Student: The site on 2-aminomuconate deaminase mixes acidic and basic side chains with exposed backbone and patches of leucine and alanine. How does a nanobody make up for the water it displaces from such a surface?

The target is: MSSKKIERLGDDRTGAGGQPLPFAPAVRAGDFVFISGQVAMKENGEIEAGGIESQTRKTMENLINALALADCTLDDIAKVGVWLDDPRDFWTFNRIYASYFPNGGPARSTVRSQIMVDAKVEIDAVVYKPLDQS

The starting nanobody is: QVQLVESGGALVQPGGSLRLSCAASGFDSKNNFIRWYRQAPGKEREWVATISLENGQTAYEDSVKGRFTISRDDARNTVYLQMNSLKPEDTAVYYCAKRNPGSRNRLNDYSWGQGTQVTVSS

Predicted starting complex, target first:
Amino acid sequence: MSSKKIERLGDDRTGAGGQPLPFAPAVRAGDFVFISGQVAMKENGEIEAGGIESQTRKTMENLINALALADCTLDDIAKVGVWLDDPRDFWTFNRIYASYFPNGGPARSTVRSQIMVDAKVEIDAVVYKPLDQS
Amino acid sequence: QVQLVESGGALVQPGGSLRLSCAASGFDSKNNFIRWYRQAPGKEREWVATISLENGQTAYEDSVKGRFTISRDDARNTVYLQMNSLKPEDTAVYYCAKRNPGSRNRLNDYSWGQGTQVTVSS
């Protein structure tokens, strides 16, 4: 029996580095979980200083940490959105990204866009994970 | 039902290593995640690491990344937390925990072990 309520996950412990943000890192609505866009933000609130390889790895780590709040893994993702600041980074980004999905990745939209913080990439996710697994 | 029993806590010197164990049983489903939390005196419990018992995917809090490794031994129904390069700020009671199915996703709704004390003293 599905709950009608939207559940915010991580409300009492949002990301390291500590500005209270007006959104949750993850939100569950029944069988679906929505993961807020992740950037290569470190615990201290600063963006990872490296190029696209290091920033993709940090962004994926942050995505994995957000998924864990909802008892989800990368395998549970149905769709990702990717915002990439420099189109020259596209194939390097793809190479690092693909290493996290050795059995094939979710549906994906990738677009060129500046990120609202000084980051090279932002990734969000929509997850399908039924709750009736007791 | 769900049973979580921690062990392995000890007094260690800074820079030392310690392996904690969480014996975990009583699960009714395949979708299980075991988490380590820690609580220092006067502080709230804070998340440390998570492992999926389904596919082994792990996640770590930033301050422990590179120093701590969470792992599992399926044959023994045990989750480990290997802690290397320990610092005084790692001093805490360490708990393993599991979110209860169908419950609200709040810490008060988790199943918790009794905790094991880790003290890192210079």

Tutor: In general, by giving polar groups new partners and fitting closely against the nonpolar ones. Every structure and binding outcome here is a computed prediction, with nothing measured. Numbering runs sequentially along each chain, without an antibody scheme.

At the start, the binder's Arg35 and Arg99 form salt bridges with target Asp71, and its Phe33 lies against target Asp71, Cys72 and Thr73. CDR2 hydrogen-bonds to the target from Thr73 to Asp75, while CDR3 reaches target Glu7 and Leu9.

Student: Are the binder mutations Arg99Leu, Pro101Ala and Asn105Asp, taken together, neutral for binding?

Tutor: No, they are predicted to be detrimental. Arg99Leu removes a positive partner of target Asp71, and Asn105Asp puts a charge where the binder touches target Leu9. Binder Pro101 only grazes target Ser134. The variant has no reliable pose, so a poorer charge match is just an inference.

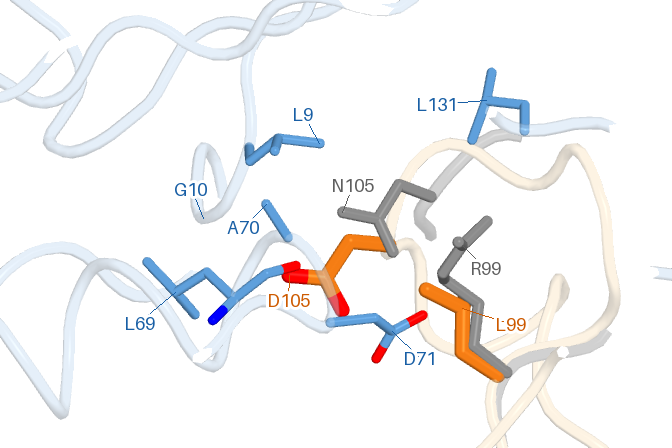
Asn105Asp and Arg99Leu are laid onto the earlier pose near target Leu9 and Asp71, with old side chains gray, new ones orange and target residues blue. Only one of the repeated predictions is pictured each time, with dashes for its possible hydrogen bonds; some don't hold up in repeat predictions, and the text doesn't count them.

Student: If a variant with Asp28Thr, Ser29Phe and Pro101Gln were built, would it beat the starting design?

Tutor: Probably not; it is expected to fall short. All three original residues merely brush target Ser134, and the variant cannot be placed with confidence, so the contacts don't explain the loss.

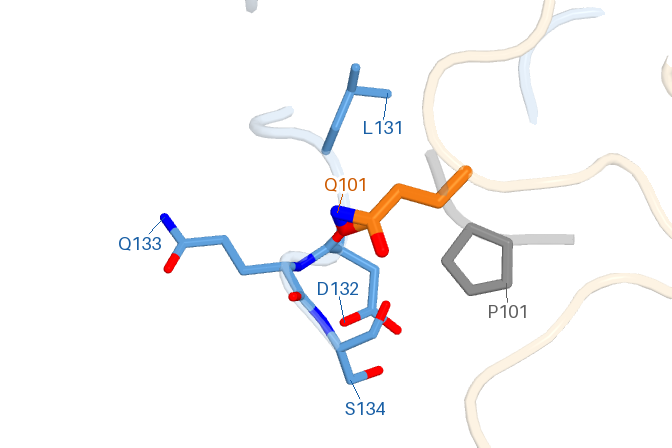
Pro101Gln is shown with target Leu131, Asp132, Gln133 and Ser134.

Student: Should Arg104Ser, Asn105Phe and Leu107Arg go into affinity maturation?

Tutor: Yes; they boost predicted binding greatly, and this variant becomes the current lead. Where binder Asn105 touches only target Leu9, Phe105 nestles among target Glu7, Leu9, Arg28, Leu69, Ala70, Asp71 and Leu131, with its backbone hydrogen-bonded to Glu7.

Arg104Ser gives up a salt bridge to target Glu7, binder Asn31 loses its contact with target Lys129, and binder position 107 has no steady contact either way. Burying a ring among leucines plausibly outweighs those losses, though the variant doesn't isolate that mutation.

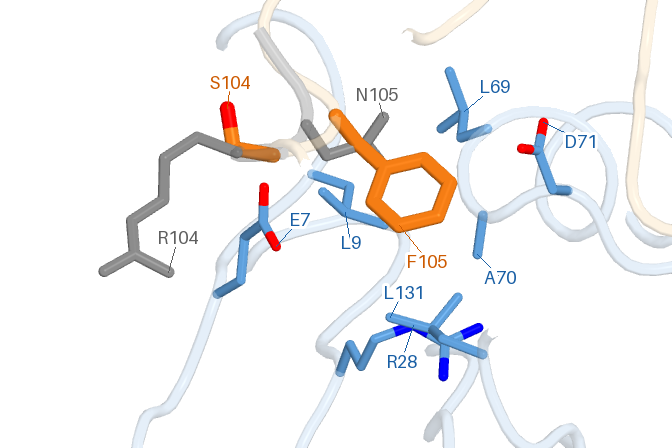
Asn105Phe and Arg104Ser are shown with target Glu7, Leu9, Leu69 and Leu131.

Student: Compare a variant carrying Asp28Glu, Phe33Trp and Phe105Leu with the current lead. Which binds more tightly?

Tutor: The lead does, by a wide predicted margin. Binder Asp28 has no steady partner, but both phenylalanines rest on the target. Tryptophan may be too bulky beside target Cys72, and leucine may cover the patch around target Leu9 less well. No dependable pose is available to tell these apart.

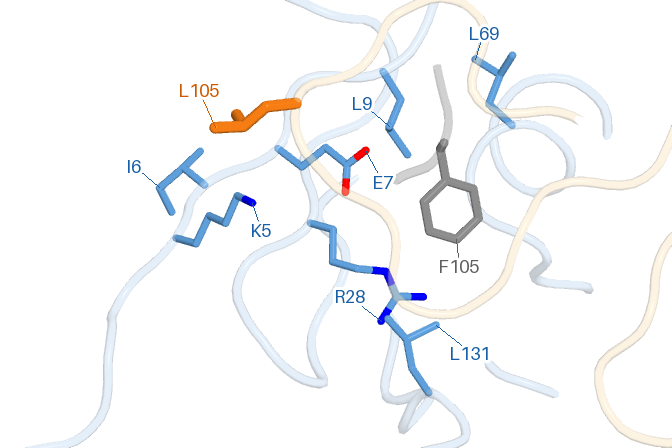
Phe105Leu is laid onto the earlier pose near target Glu7, Leu9 and Leu131.

Student: How do Ser29Tyr and Phe33Leu alter recognition of the target?

Tutor: Predicted recognition worsens sharply. Binder Leu33 touches target Ala68 and Asp71 but loses the ring's contacts with target Cys72 and Thr73. Ser29Tyr trades a glancing touch on target Asp132 for nothing steady. This suggests that a flat ring at binder position 33 covers its stretch better than a branched chain.

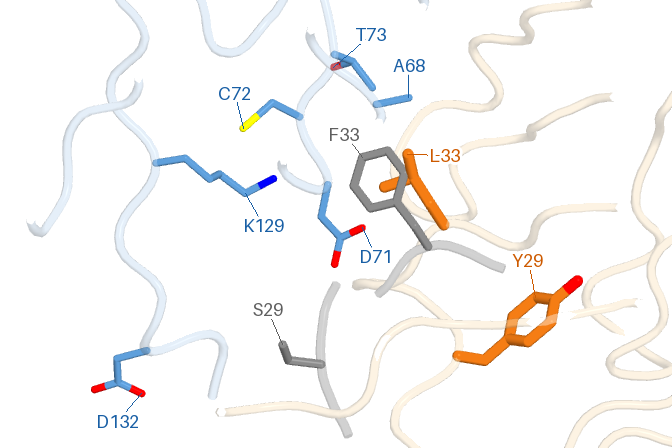
Phe33Leu and Ser29Tyr are shown with target Ala68, Asp71, Cys72, Thr73 and Asp132.

Student: Is the combination of Thr50Val, Glu54Trp and Gln57Leu neutral?

Tutor: No, it is modelled as very detrimental. In the lead, binder Gln57 lies against target Ile64 and Thr73 and hydrogen-bonds to the backbone of target Leu74, which a leucine side chain cannot do. Thr50Val removes a hydroxyl beside target Ala68. Glu54Trp removes a like charge near target Asp76 but adds considerable bulk. With the new pose uncertain, any of them could be responsible.

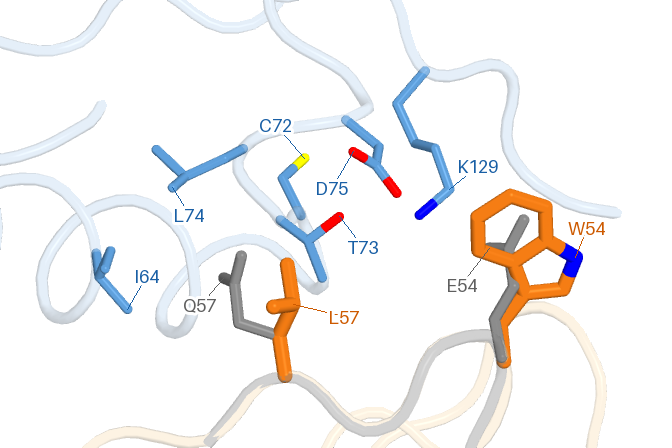
Gln57Leu and Glu54Trp are laid onto the earlier pose near target Ile64, Thr73, Leu74 and Lys129.

Student: Would a variant with Ser103Gly and Arg106Ser outbind the current lead?

Tutor: Most likely, yes. Predicted binding improves, and it becomes the current lead. Binder position 103 has no steady contact before or after, and position 106 only skims target Glu7 in both.

The gains lie elsewhere: binder Asn31 hydrogen-bonds to the backbone of target Pro130, binder Gln57 settles against target Leu74, and binder Glu54 is no longer close to target Asp76. Smaller loop residues may let the nanobody seat itself differently, but direct contacts don't explain it.

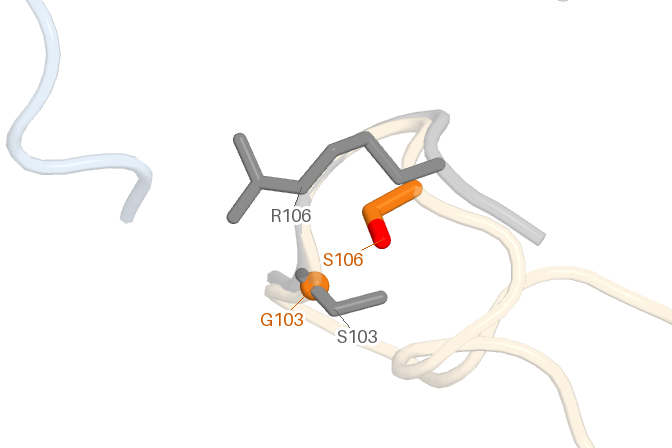
Arg106Ser and Ser103Gly are shown, with no target residue close enough to draw.

Student: Do Asp28Glu, Ser104Asp and Phe105Tyr belong in affinity maturation?

Tutor: No; they undermine predicted binding. Binder Tyr105 keeps the backbone bond to target Glu7 and touches target Arg28, but leaves target Leu69, Ala70 and Asp71. Ser104Asp puts a negative charge near target Glu7, while Asp28Glu loses contact with target Asp132. New hydrogen bonds form elsewhere, but the contacts just gained with target Pro130 and Leu74 disappear. Repulsion and a less snug ring may both contribute.

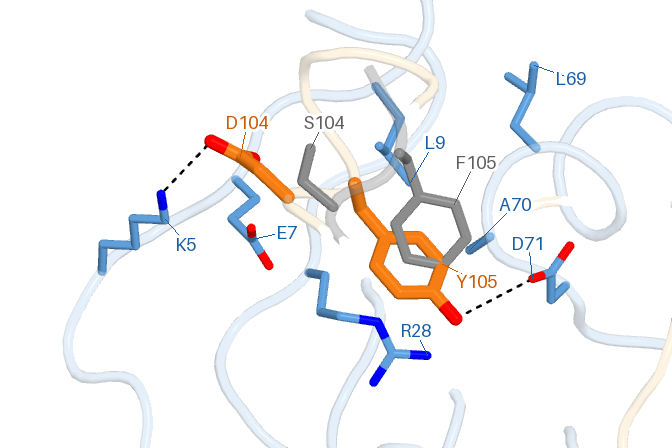
Phe105Tyr and Ser104Asp are shown with target Glu7, Leu9, Arg28 and Leu69.

Student: Which binds more tightly, the current lead or a variant with Asp28Thr, Asn31Ser and Phe105Ile?

Tutor: The lead is predicted to, by far. Of the ring's partners, binder Ile105 retains only target Leu9. Asn31Ser loses hydrogen bonds to target Pro130 and Asp132, and Asp28Thr leaves no steady contact. Isoleucine is hydrophobic too, so shape and reach probably matter at binder position 105.

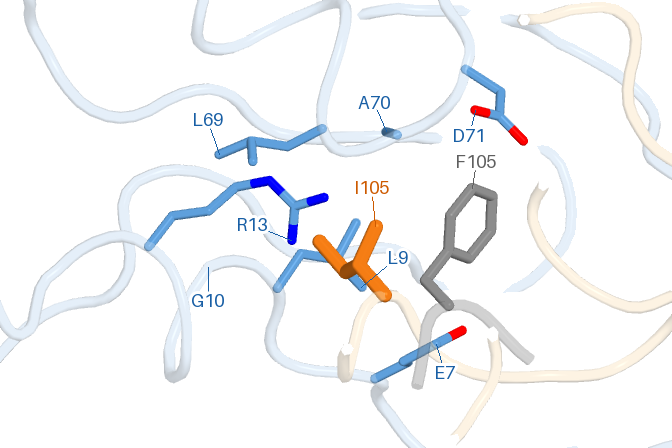
Phe105Ile is shown with target Glu7, Leu9, Leu69 and Ala70.

Student: What do Asn31Ser and Phe105Ser do to recognition?

Tutor: Computed recognition becomes much worse, and the pose shifts. Binder Ser105 makes no lasting contact, while binder Ser31 hydrogen-bonds to target Asp71 in place of Pro130 and Asp132. A small polar side chain presumably cannot anchor CDR3 among the target's leucines.

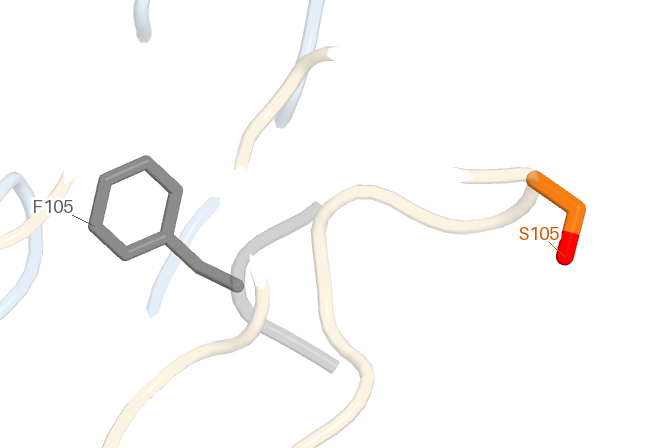
Phe105Ser is shown with the old binder laid onto the new pose and no target residue near enough to draw.

Student: Are Asn31Ser, Ile34Met and Phe105Val neutral as a set?

Tutor: No, they are expected to be strongly detrimental. Binder Val105 reaches only target Ala70, Asn31Ser again forfeits its hydrogen bonds, and binder position 34 has no steady contact either way. Valine looks too short. However, the isoleucine, serine and valine variants all carry Asn31Ser, so the two positions' effects cannot be separated.

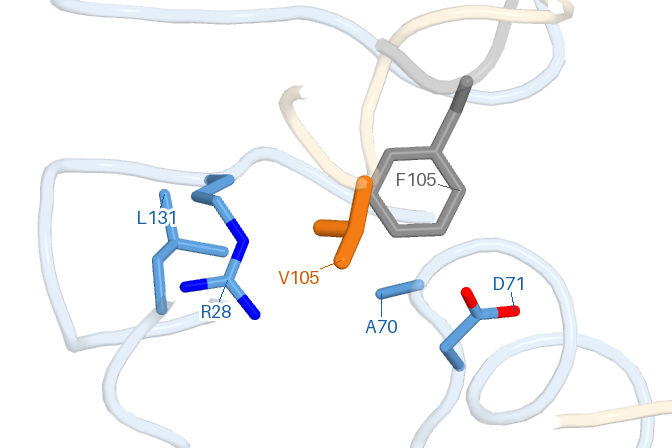
Phe105Val is shown near target Arg28, Ala70, Asp71 and Leu131, with the old binder laid onto the new pose.

Student: Suppose a variant had Ala59Arg and Ser104Thr. Would it beat the current lead?

Tutor: Probably not; its predicted binding falls far short. Binder Ala59 sits against target Asn65, on a helix, where a long arginine may not fit. Binder Ser104 hardly meets target Glu7, though threonine could alter the loop. Without a trustworthy pose, both explanations are tentative.

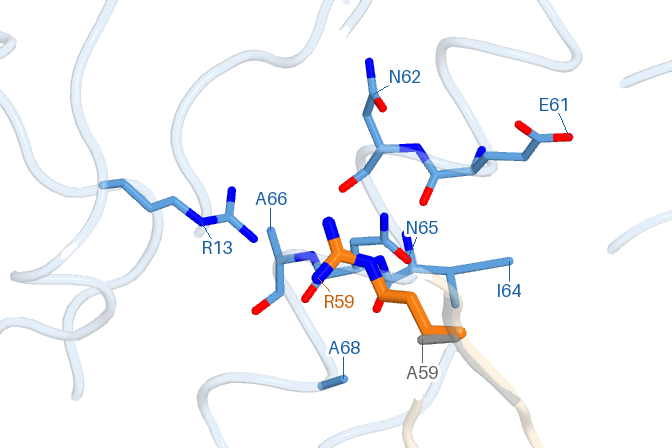
Ala59Arg is laid onto the earlier pose near target Glu61, Ile64, Asn65 and Ala68.

Student: Should affinity maturation take up Asp28Gly, Asn55Asp and Arg107Gly?

Tutor: No; they weaken modelled binding. Binder Asn55 hydrogen-bonds to target Thr73 and Asp75. Aspartate keeps the first bond but loses the second and faces a like charge, so the neutral amide seems the better partner. The glycines lose a contact with target Asp132 and a faint one with target Asp12, and may also loosen their loops.

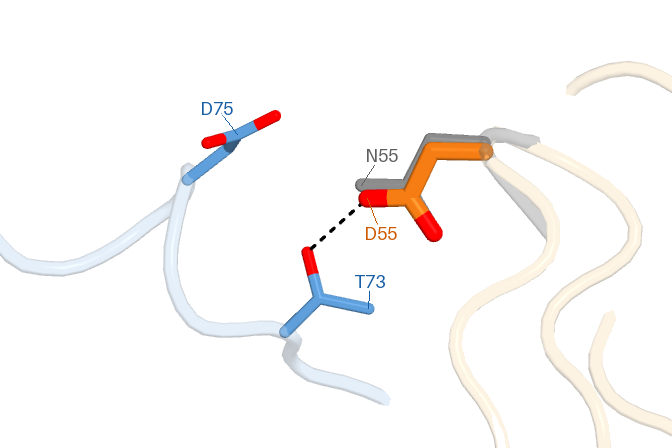
Asn55Asp is shown with target Thr73 and Asp75.

Student: Set a variant with Lys30Val, Arg35Tyr and Ser106Pro beside the current lead. Which holds the target more tightly?

Tutor: The lead, with much stronger predicted binding. Binder Arg35 pairs with target Asp71 and hydrogen-bonds to the backbone of target Ala68, and tyrosine cannot supply that charge. The other two positions have only fleeting contacts, although proline could distort CDR3. The arginine's loss is a plausible cause, but the variant's pose is unresolved.

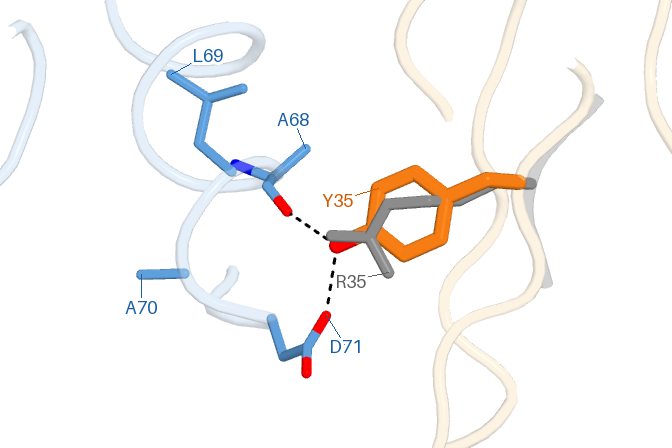
Arg35Tyr is shown with target Ala68, Leu69, Ala70 and Asp71.

Student: How does recognition respond to Arg35Glu, Arg99Leu and Arg107Tyr?

Tutor: It is predicted to worsen greatly, with no convincing pose. Target Asp71 loses its arginine partners, and Arg35Glu would confront it with another carboxylate. Binder Arg107 only brushes target Asp12, so the charge mismatch is the likelier explanation.

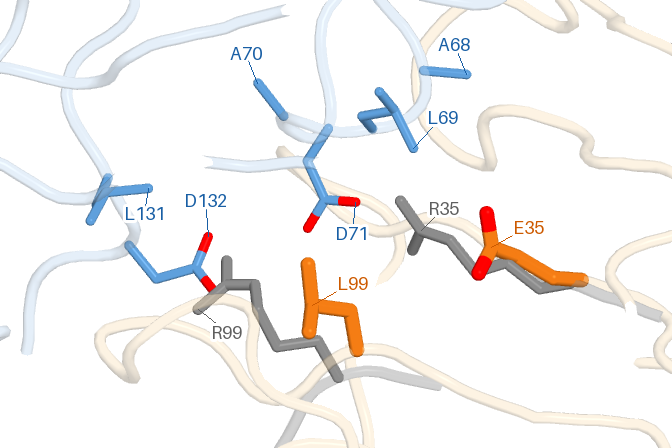
Arg35Glu and Arg99Leu are laid onto the earlier pose near target Ala68, Asp71 and Leu131.

Student: Would Asp28Lys, Arg99Leu and Phe105Tyr be a neutral change?

Tutor: No, the computed effect is highly detrimental. Arg99Leu loses the salt bridge to target Asp71. Binder Tyr105 gains hydrogen bonds to that residue and the backbone of target Ala70, but stops touching target Leu69 and Leu131. Binder Lys28 fails to pair with target Asp132, and binder Asn31 loses its bond to target Pro130. The added hydrogen bonds apparently don't repay the losses.

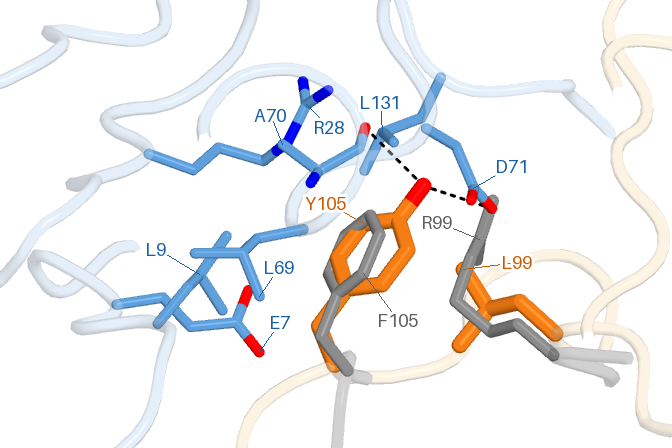
Phe105Tyr and Arg99Leu are shown with target Glu7, Leu9, Ala70 and Asp71.

Student: Which design comes out best overall?

Tutor: The one carrying Ser103Gly, Arg104Ser, Asn105Phe, Arg106Ser and Leu107Arg. It is predicted to bind far better than the start, with a confidently modelled interface.

Its sequence is: QVQLVESGGALVQPGGSLRLSCAASGFDSKNNFIRWYRQAPGKEREWVATISLENGQTAYEDSVKGRFTISRDDARNTVYLQMNSLKPEDTAVYYCAKRNPGGSFSRNDYSWGQGTQVTVSS

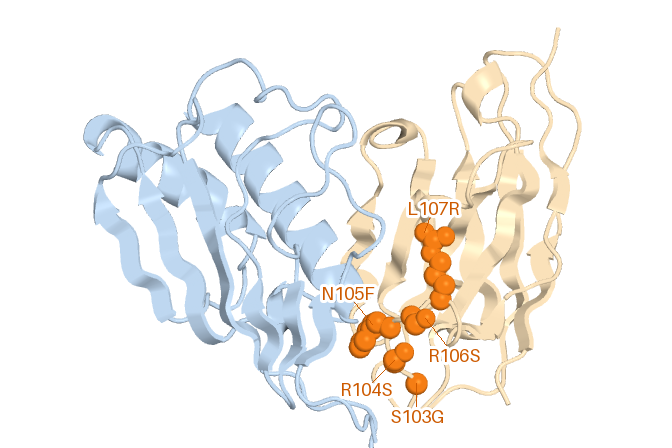
The whole final complex is shown with the target pale blue, the binder pale orange and side chains that differ from the start as orange spheres.

Student: So what does this target want from a binder?

Tutor: The predictions favor phenylalanine at binder position 105, spanning target Leu9, Leu69, Ala70 and Leu131, with small residues at binder positions 103, 104 and 106. Around target Asp71, they favor the binder's positive Arg35 and Arg99 beside the flat ring of Phe33. Neutral amides at binder positions 31, 55 and 57 supply hydrogen bonds, and a small residue at 59 suits the target helix.

Because the mutations come in groups, these single-position preferences are inferences. The predictions lean against replacing either phenylalanine, even with a related side chain, removing the arginines that serve target Asp71, crowding target Asn65, or placing acids beside target Glu7, Asp71 or Asp75.